The target is a DUF306 domain-containing protein.

Target sequence: MKTIIFVMLFSVSALTACNMRKHDQSAQKLTGQWELNYITGPRIAFNGLYPNAKPIINFKENPEEINGNTSCNGFSCKLTIDGNKMTIAEPGPMTMRYCEGGGEKVFLDMLKKVNAYEVKENTLTMLQGDLPLMRFTKK

Starting nanobody, numbered sequentially along the chain: QVQLQESGGGLVQAGGSLRLSCAASGNISEDYYFGWYRQAPGKEREFVAGIHRGKTVYADSVKGRFTISRDNAKNTVYLQMNSLKPEDTAVYYCAAADMRKFKAYWGQGTQVTVSS

Modelled complex:
């Protein structure tokens, strides 16, 4: 049983690596640090929401989690990727320092709506269906 | 690199008070965030109070009863808990974070039990 599980993991990893390399190459474009430069929704201009620090998201290789900063507090969320589909879970415990303005809430609320993504060059777009919700530049 | 040690937990009757302490050691600056969090049995860990650069934030359930403070000379953060209720019963955790990095540190927790 243990030897079968170990051999199955290696064999499945080899065959899954071929299929997951197509999947991983799409997701590997996510690897790195991304800074927000566009967010849809509120009637407040981007520089009004984020006058100082901007939200940042970090992706590791083969990410099952993201971490970053909301412009104010640190966060981490579980991440699910399937092709171009992306789902971001509610964040776990966060720092909760005082934050001026509404930029943090707007950002976190928008992350909940994301169900797809697109990476082109150094631009990450997070979408809800066909609607671009947020755009990031790679740092 | 940062270590946190909570103390001051115990058993107290409803309406009573406790003061929790979180002694921090290691490479800590004045720009570190400190927070208190709690976890009751069968529930997820929840935010209680936070302090950063002298500014404080409280969960609605504890506003007016709990006070967070920091003694920079002792690298110690306190949680004064007054007017305690049975629903305050939980393990209380101290957390610290460098707000320029994505790294948080946690203590091991101290039990607070409020009897009716």
């Amino acid at each position: 049983m243990k030897t079968i599980i170990f051999v199955m993991l290696f064999s499945v990893s080899a065959l899954t690596a071929c299929n997951m390399r197509k999947h991983d190459q799409s997701a590997q474009k996510l690897t790195g640090q991304w800074e927000l430069n566009y967010i849809t929704g509120p009637r407040i201009a981007f520089n009004g929401l984020y006058p100082n620090a901007k939200p940042i998201i970090n992706f590791k290789e083969n990410p099952e989690e993201i971490n970053g900063n909301t412009s104010c507090n640190g966060f981490s969320c579980k991440l699910t990727i399937d092709g171009n589909k992306m789902t971001i879970a509610e964040p776990g415990p966060m720092t909760m320092r005082y934050c001026e303005g509404g930029g943090e809430k707007v950002f976190l609320d928008m992350l909940k709506k994301v169900n797809a993504y697109e990476v082109k060059e150094n631009t990450l777009t997070m979408l809800q269906g066909d609607l671009p919700l947020m755009r990031f530049t790679k740092k | 690199q940062v270590q946190l040690q909570e103390s001051g937990g115990g058993l107290v009757q409803a309406g009573g008070s406790l003061r929790l302490s979180c002694a921090a050691s290691g490479n800590i600056s004045e720009d570190y965030y400190f927070g208190w969090y709690r976890q009751a049995p069968g529930k997820e860990r929840e935010f209680v109070a936070g302090i950063h650069r002298g500014k404080t934030v409280y969960a609605d359930s504890v506003k007016g009863r709990f006070t967070i403070s920091r003694d920079n000379a002792k690298n110690t953060v306190y949680l004064q808990m007054n007017s305690l209720k049975p629903e305050d019963t939980a393990v209380y955790y101290c957390a610290a974070a460098d707000m320029r990095k994505f790294k948080a540190y946690w203590g091991q927790g101290t039990q607070v039990t409020v009897s009716s």

None of these binders has been made or assayed, and every structure and effect on binding is a prediction.

## Trial 1: V57D

The binder's Val57, in CDR2, rests against the target's Arg97 and Tyr98. V57D is predicted to be deleterious. The variant cannot be placed reliably, leaving the cause unclear, and the starting sequence remains the working design.

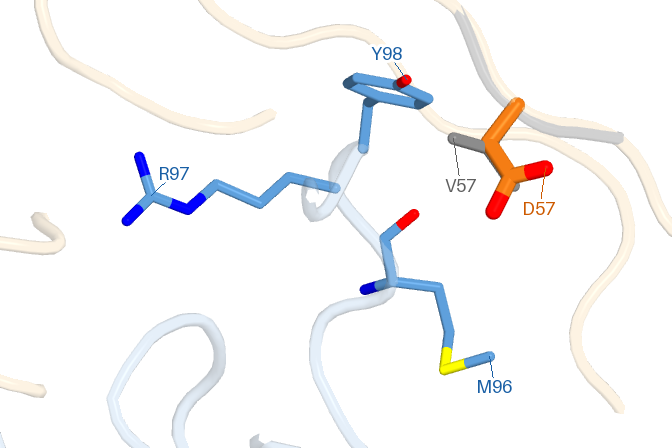
V57D (old side chain gray, new orange) overlaid on the earlier pose, with target residues Met96, Arg97 and Tyr98 in blue. These views use one predicted model apiece and draw its polar contacts as dashes; the text goes by what most predictions agree on, which may be fewer bonds.

## Trial 2: Y33I, V57F and M99F

The binder's Tyr33, in CDR1, lies along target residues Thr95 to Arg97 and hydrogen-bonds to the Met96 backbone. Its Val57 touches the target's Arg97 and Tyr98, and its Met99, in CDR3, touches Thr95 and Arg97. Together, Y33I, V57F and M99F have a negative predicted effect and are dropped. No dependable pose emerges, and no single mutation can be blamed.

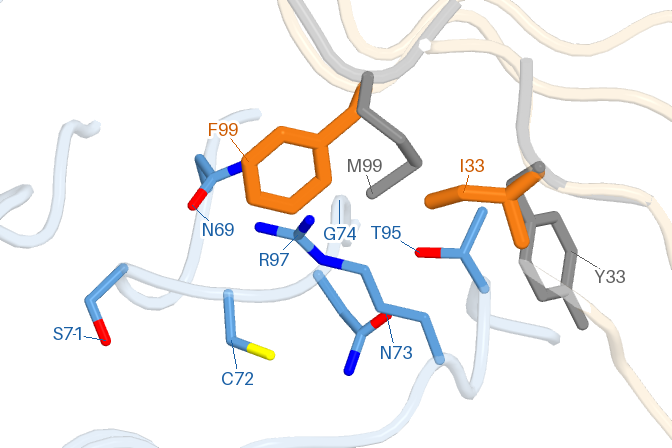
M99F and Y33I overlaid on the earlier pose, with target Asn73, Thr95 and Arg97.

## Trial 3: Y33F, K55S and A97P

These mutations remove the hydroxyl of the binder's Tyr33, shorten Lys55, which meets the target's Tyr98, and put proline at Ala97, which grazes the target's Thr95. The combination is predicted to be deleterious and is discarded. Its placement is uncertain; a lost hydrogen bond or a constrained CDR3 backbone could each contribute.

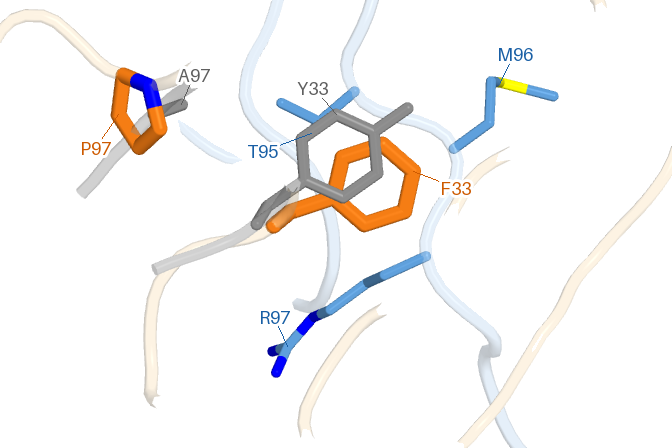
Y33F and A97P overlaid on the earlier pose, with target Thr95, Met96 and Arg97.

## Trial 4: V57P, A97T and F102L

The binder's Val57 contacts the target's Arg97 and Tyr98, while in CDR3 its Ala97 brushes Thr95 and its Phe102 leans on Asn69. The predicted effect of replacing all three is negative, so none is kept. Without a trustworthy pose, their contributions cannot be separated.

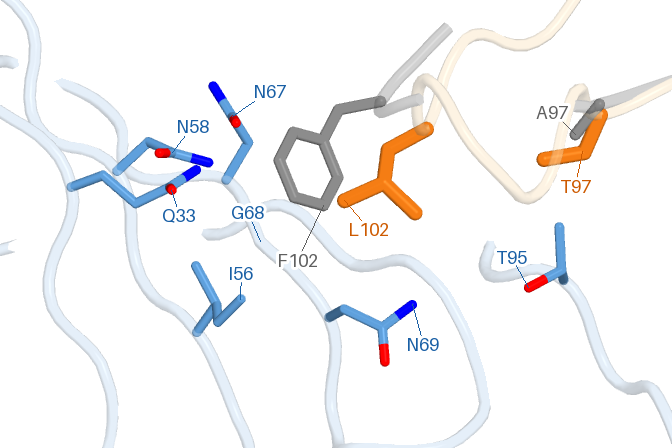
F102L and A97T overlaid on the earlier pose, with target Asn67, Asn69 and Thr95.

## Trial 5: H52Q

His52, in the binder's CDR2, both lies against and hydrogen-bonds to the target's Arg97. Glutamine is predicted to be deleterious here, and histidine stays. The complex is poorly defined, perhaps because a flexible amide cannot offer arginine the same flat ring surface.

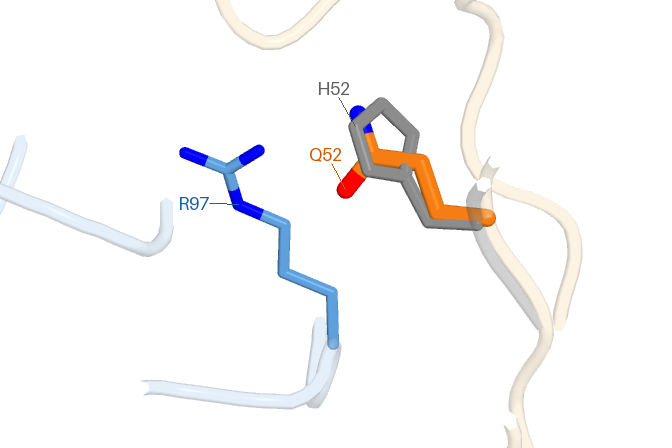
H52Q overlaid on the earlier pose, with target Arg97.

## Trial 6: Y33L

This mutation alters only the binder's Tyr33, which spans the target's Thr95 to Arg97. Its predicted effect is negative, and it is rejected. No reliable binding mode results. Leucine is hydrophobic but lacks both the ring and the hydroxyl, so it probably cannot replace tyrosine's combination of packing and hydrogen bonding.

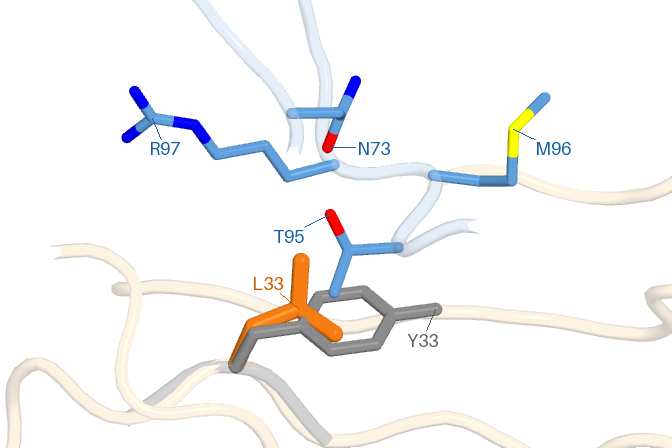
Y33L overlaid on the earlier pose, with target Thr95, Met96 and Arg97.

## Trial 7: A97F, F102I and K103E

In the binder's CDR3, Ala97 grazes the target's Thr95, Phe102 meets Asn69, and Lys103 has no lasting partner. The three mutations together are predicted to be beneficial, and the variant becomes the working design.

The nanobody shifts on the target. Its Phe97 covers the target's Gly74 and Met94, and its Glu103 lightly touches Asn58 and Asn67. Its Ile102 settles against the target's Ile56, Asn58, Asn67 and Gly68, with a backbone hydrogen bond to Asn58. The binder's Lys101 gains a backbone bond to the target's Gln33, although Tyr33 and His52 lose their hydrogen bonds. Broader CDR3 contact with the target's strands probably outweighs these losses, but the credit belongs to the set.

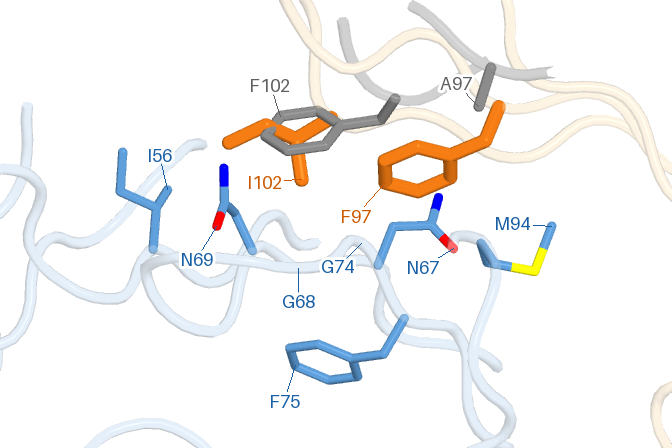
F102I and A97F with target Ile56, Asn67, Gly68, Gly74 and Met94.

## Trial 8: A96E

The binder's Ala96, at the base of CDR3, only skims the target's Met94. A96E is predicted to be strongly deleterious and is abandoned. The variant has no credible pose, possibly because a long, charged side chain disturbs the loop's foundation.

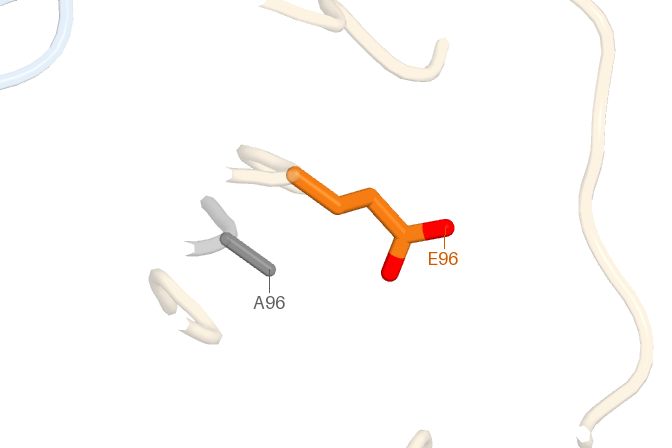
A96E, with no target residue close enough to be drawn.

## Trial 9: I102V

The binder's Ile102 sits on the target's Ile56, Asn58, Asn67 and Gly68. Trimming it to valine is predicted to be neutral, and isoleucine is retained. Valine no longer reaches Ile56 but preserves the other contacts and the backbone bond to Asn58, suggesting that either β-branched residue fits.

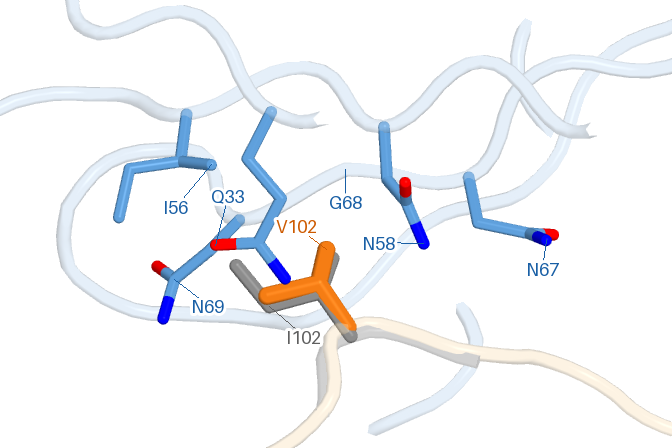
I102V with target Ile56, Asn58, Asn67 and Gly68.

## Trial 10: A104W

Ala104, in the binder's CDR3, touches only the target's Met94. Tryptophan has a large positive predicted effect and enters the working design.

The indole spreads across the target's Asn67, Phe75, Pro93, Met94 and Thr95 and hydrogen-bonds to the Phe75 backbone. Among other adjustments, the binder's Tyr33 regains its bond to the target's Met96. Tryptophan appears to fill a partly hydrophobic surface between strand and loop that alanine leaves uncovered, while its ring NH satisfies a backbone carbonyl.

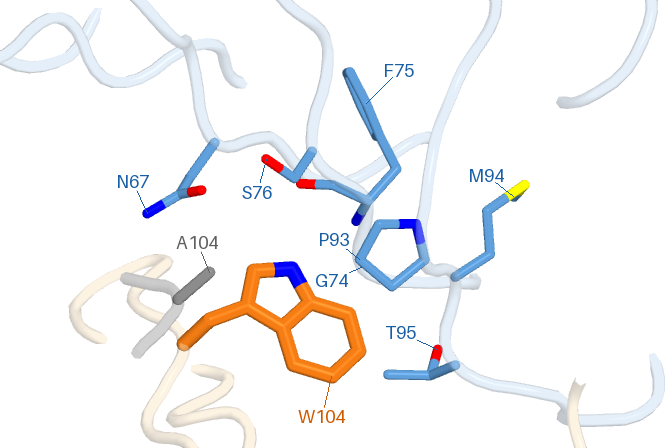
A104W with target Asn67, Phe75, Pro93, Met94 and Thr95.

## Trial 11: Y33N, K101I and I102L

The binder's Tyr33 holds the target's Thr95 to Arg97 segment. Its Lys101 forms backbone bonds to the target's Gln33 and Asn58, and its Ile102 bonds to Asn58 while covering Asn67 and Gly68. This triple mutation is predicted to be deleterious and is set aside.

The binder's Asn33 reaches only the target's Thr95, Ile101 merely brushes Gln33, and Leu102 moves its backbone bond to Asn67. Both contact regions seem disturbed, though no mutation is isolated.

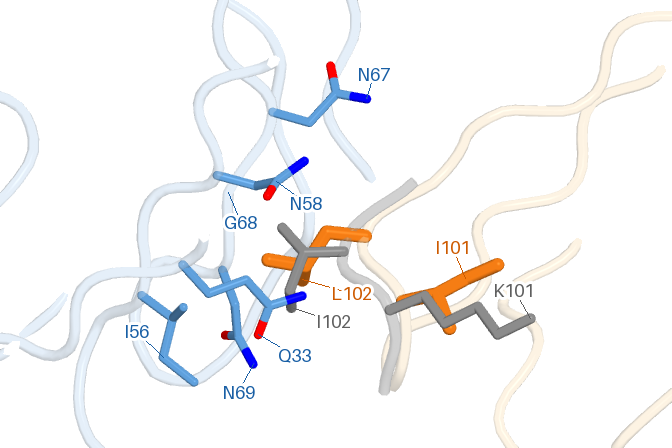
I102L and K101I with target Gln33, Asn58 and Asn67.

## Trial 12: W104M

The binder's Trp104 bridges the target's Asn67, Phe75 and Pro93 to Thr95. With methionine, the predicted effect is strongly negative, so tryptophan stays. The new side chain makes only glancing contact with the target's Asn67, Phe75, Ser76 and Pro93, and the hydrogen bond disappears. Hydrophobicity alone appears insufficient without the indole's breadth and donor group.

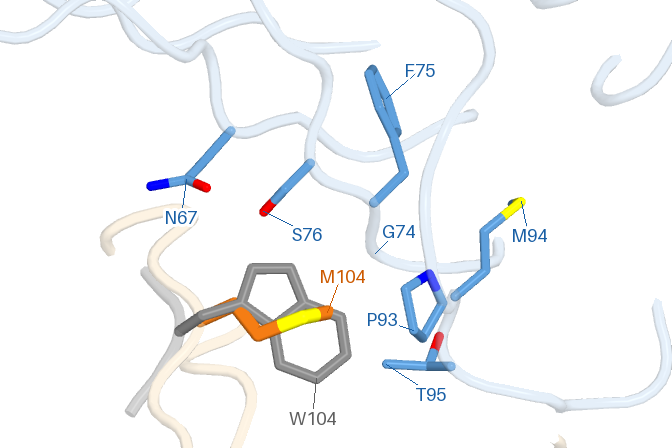
W104M with target Asn67, Phe75, Ser76 and Pro93.

## Trial 13: K101T

The binder's Lys101 engages the target's Gln33 and Asn58 through its backbone. K101T is predicted to be neutral and is not adopted. Threonine keeps the Gln33 bond and loses the other, suggesting that lysine's length and charge contribute little.

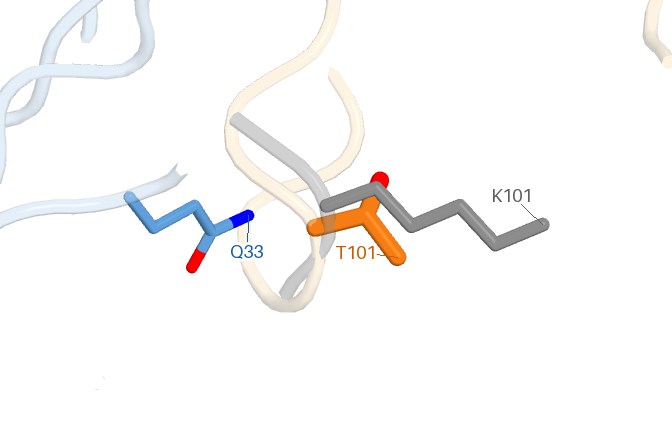
K101T with target Gln33.

## Trial 14: I102Y

The binder's Ile102 lies against the target's Asn58, Asn67 and Gly68, with its backbone bonded to Asn58. The predicted effect of tyrosine is negative, leaving the working design unchanged. The ring contacts the target's Gln33, Ile56, Gly68 and Asn69, but binder positions 101 and 102 both lose their backbone bonds. Its bulk probably holds the loop away from the strands.

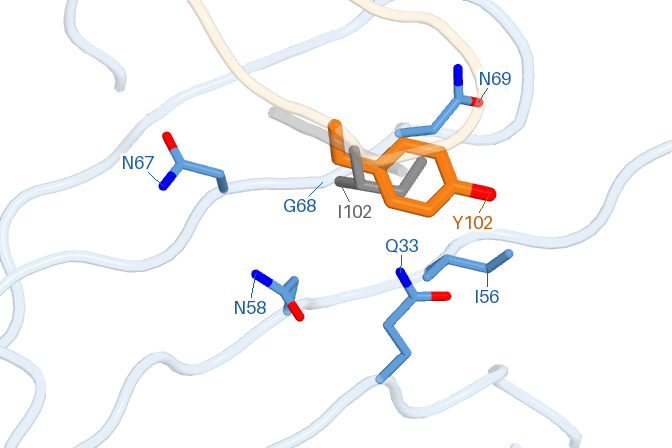
I102Y with target Gln33, Ile56, Gly68 and Asn69.

## Trial 15: V57D

In the current pose, the binder's Val57 touches the target's Met96 rather than Arg97 and Tyr98. Here V57D is predicted to be beneficial and is carried forward.

Aspartate keeps the Met96 contact. The binder's Ile102 gains the target's Asn69, while His52 leaves Arg97 and Lys101 loses its bond to Asn58. These changes do not explain the gain. Attraction to the target's Arg97 is conceivable, but no salt bridge appears. The contrast with trial 1 shows that a mutation's effect can depend on the surrounding design.

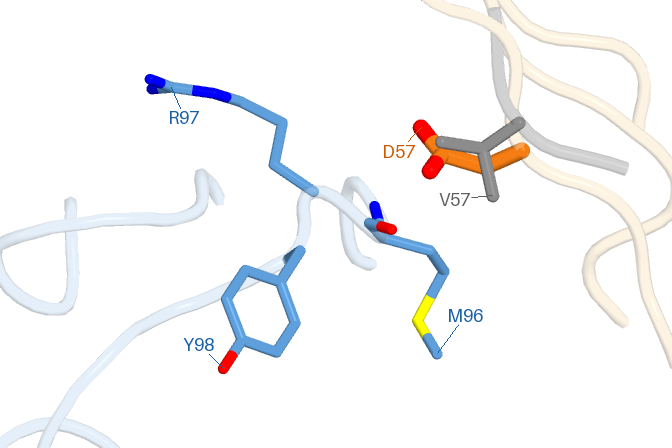
V57D with target Met96, Arg97 and Tyr98.

## Trial 16: Y33G

The binder's Tyr33 rests on the target's Thr95 and Arg97 and bonds to the Met96 backbone. Removing its side chain is predicted to be strongly deleterious, and the mutation is rejected. Glycine makes no stable contact, and the binder's distant Ile102 loses its bond to the target's Asn58. New contacts from binder residues Tyr37, Phe47 and Lys55 do not compensate, suggesting that the tyrosine helps position the whole nanobody.

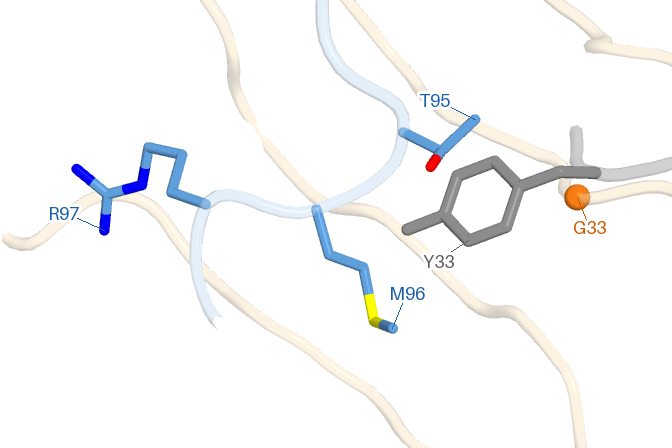
Y33G with target Thr95, Met96 and Arg97.

## Trial 17: I102Y

With Asp57 in place, the binder's Ile102 covers the target's Asn58 and Asn67 to Asn69. I102Y is again predicted to be deleterious and is not kept. Tyrosine makes the same contacts as in trial 14, and the backbone bonds to the target's Asn58 and Gln33 are lost, reinforcing the inference that the ring is too large.

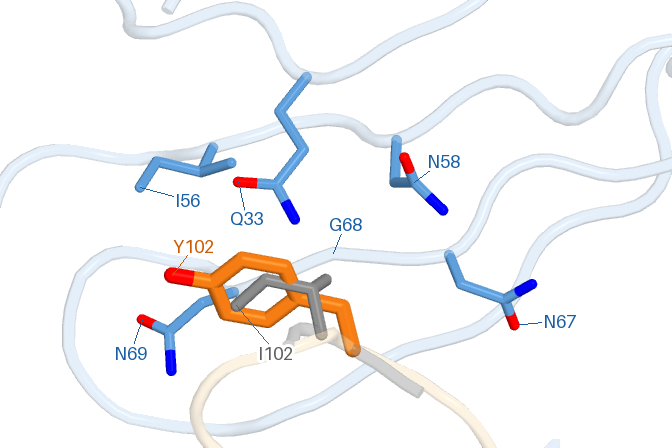
I102Y with target Gln33, Asn58, Gly68 and Asn69.

## Trial 18: D57L

The binder's Asp57 contacts the target's Met96. Leucine has a negative predicted effect, so aspartate remains. Leu57 touches both Met96 and Arg97 on the target, and the binder's His52 recovers its bond to Arg97, while Ile102 loses Asn69. The added contacts bring no advantage; the lost negative charge may matter more.

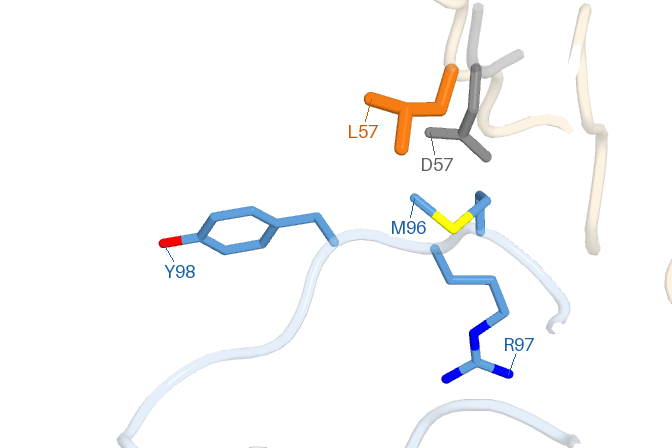
D57L with target Met96, Arg97 and Tyr98.

## What the predictions favor

The best design, from trial 15, carries V57D, A97F, F102I, K103E and A104W. Its modelled interface is confident, and it is predicted to be far better than the start.

Final sequence: QVQLQESGGGLVQAGGSLRLSCAASGNISEDYYFGWYRQAPGKEREFVAGIHRGKTDYADSVKGRFTISRDNAKNTVYLQMNSLKPEDTAVYYCAAFDMRKIEWYWGQGTQVTVSS

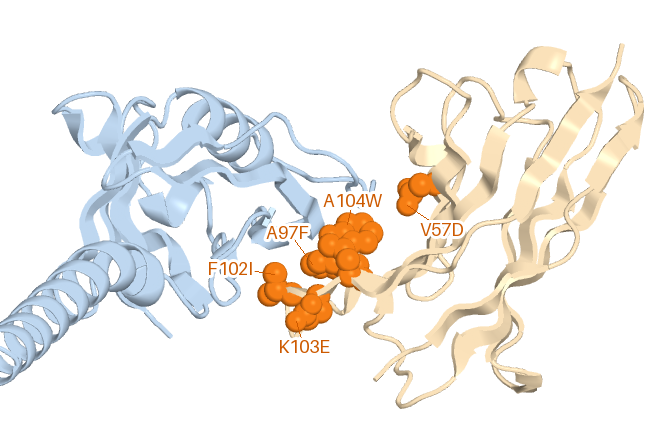
The final complex, with the target pale blue, the binder pale orange and the side chains that differ from the start as orange spheres.

The predictions favor two aromatic anchors that also hydrogen-bond to the target's backbone: the binder's Trp104, bonded to Phe75, and its Tyr33, bonded to Met96. The binder's Tyr37, Phe47, Met99 and Trp106 support them along the target's Pro93 to Arg97 loop. On the strands, binder position 102 suits a compact β-branched residue that preserves the backbone bond to the target's Asn58, while position 101 accepts lysine or threonine.

In this pose, aspartate is preferred to valine or leucine at binder position 57. The binder's Phe97 covers the target's Gly74 and Thr95, and its Glu103 forms a salt bridge with Lys60, though neither mutation is tested alone. The predictions argue against shrinking either anchor, placing tyrosine at binder position 102 or introducing glutamate at position 96.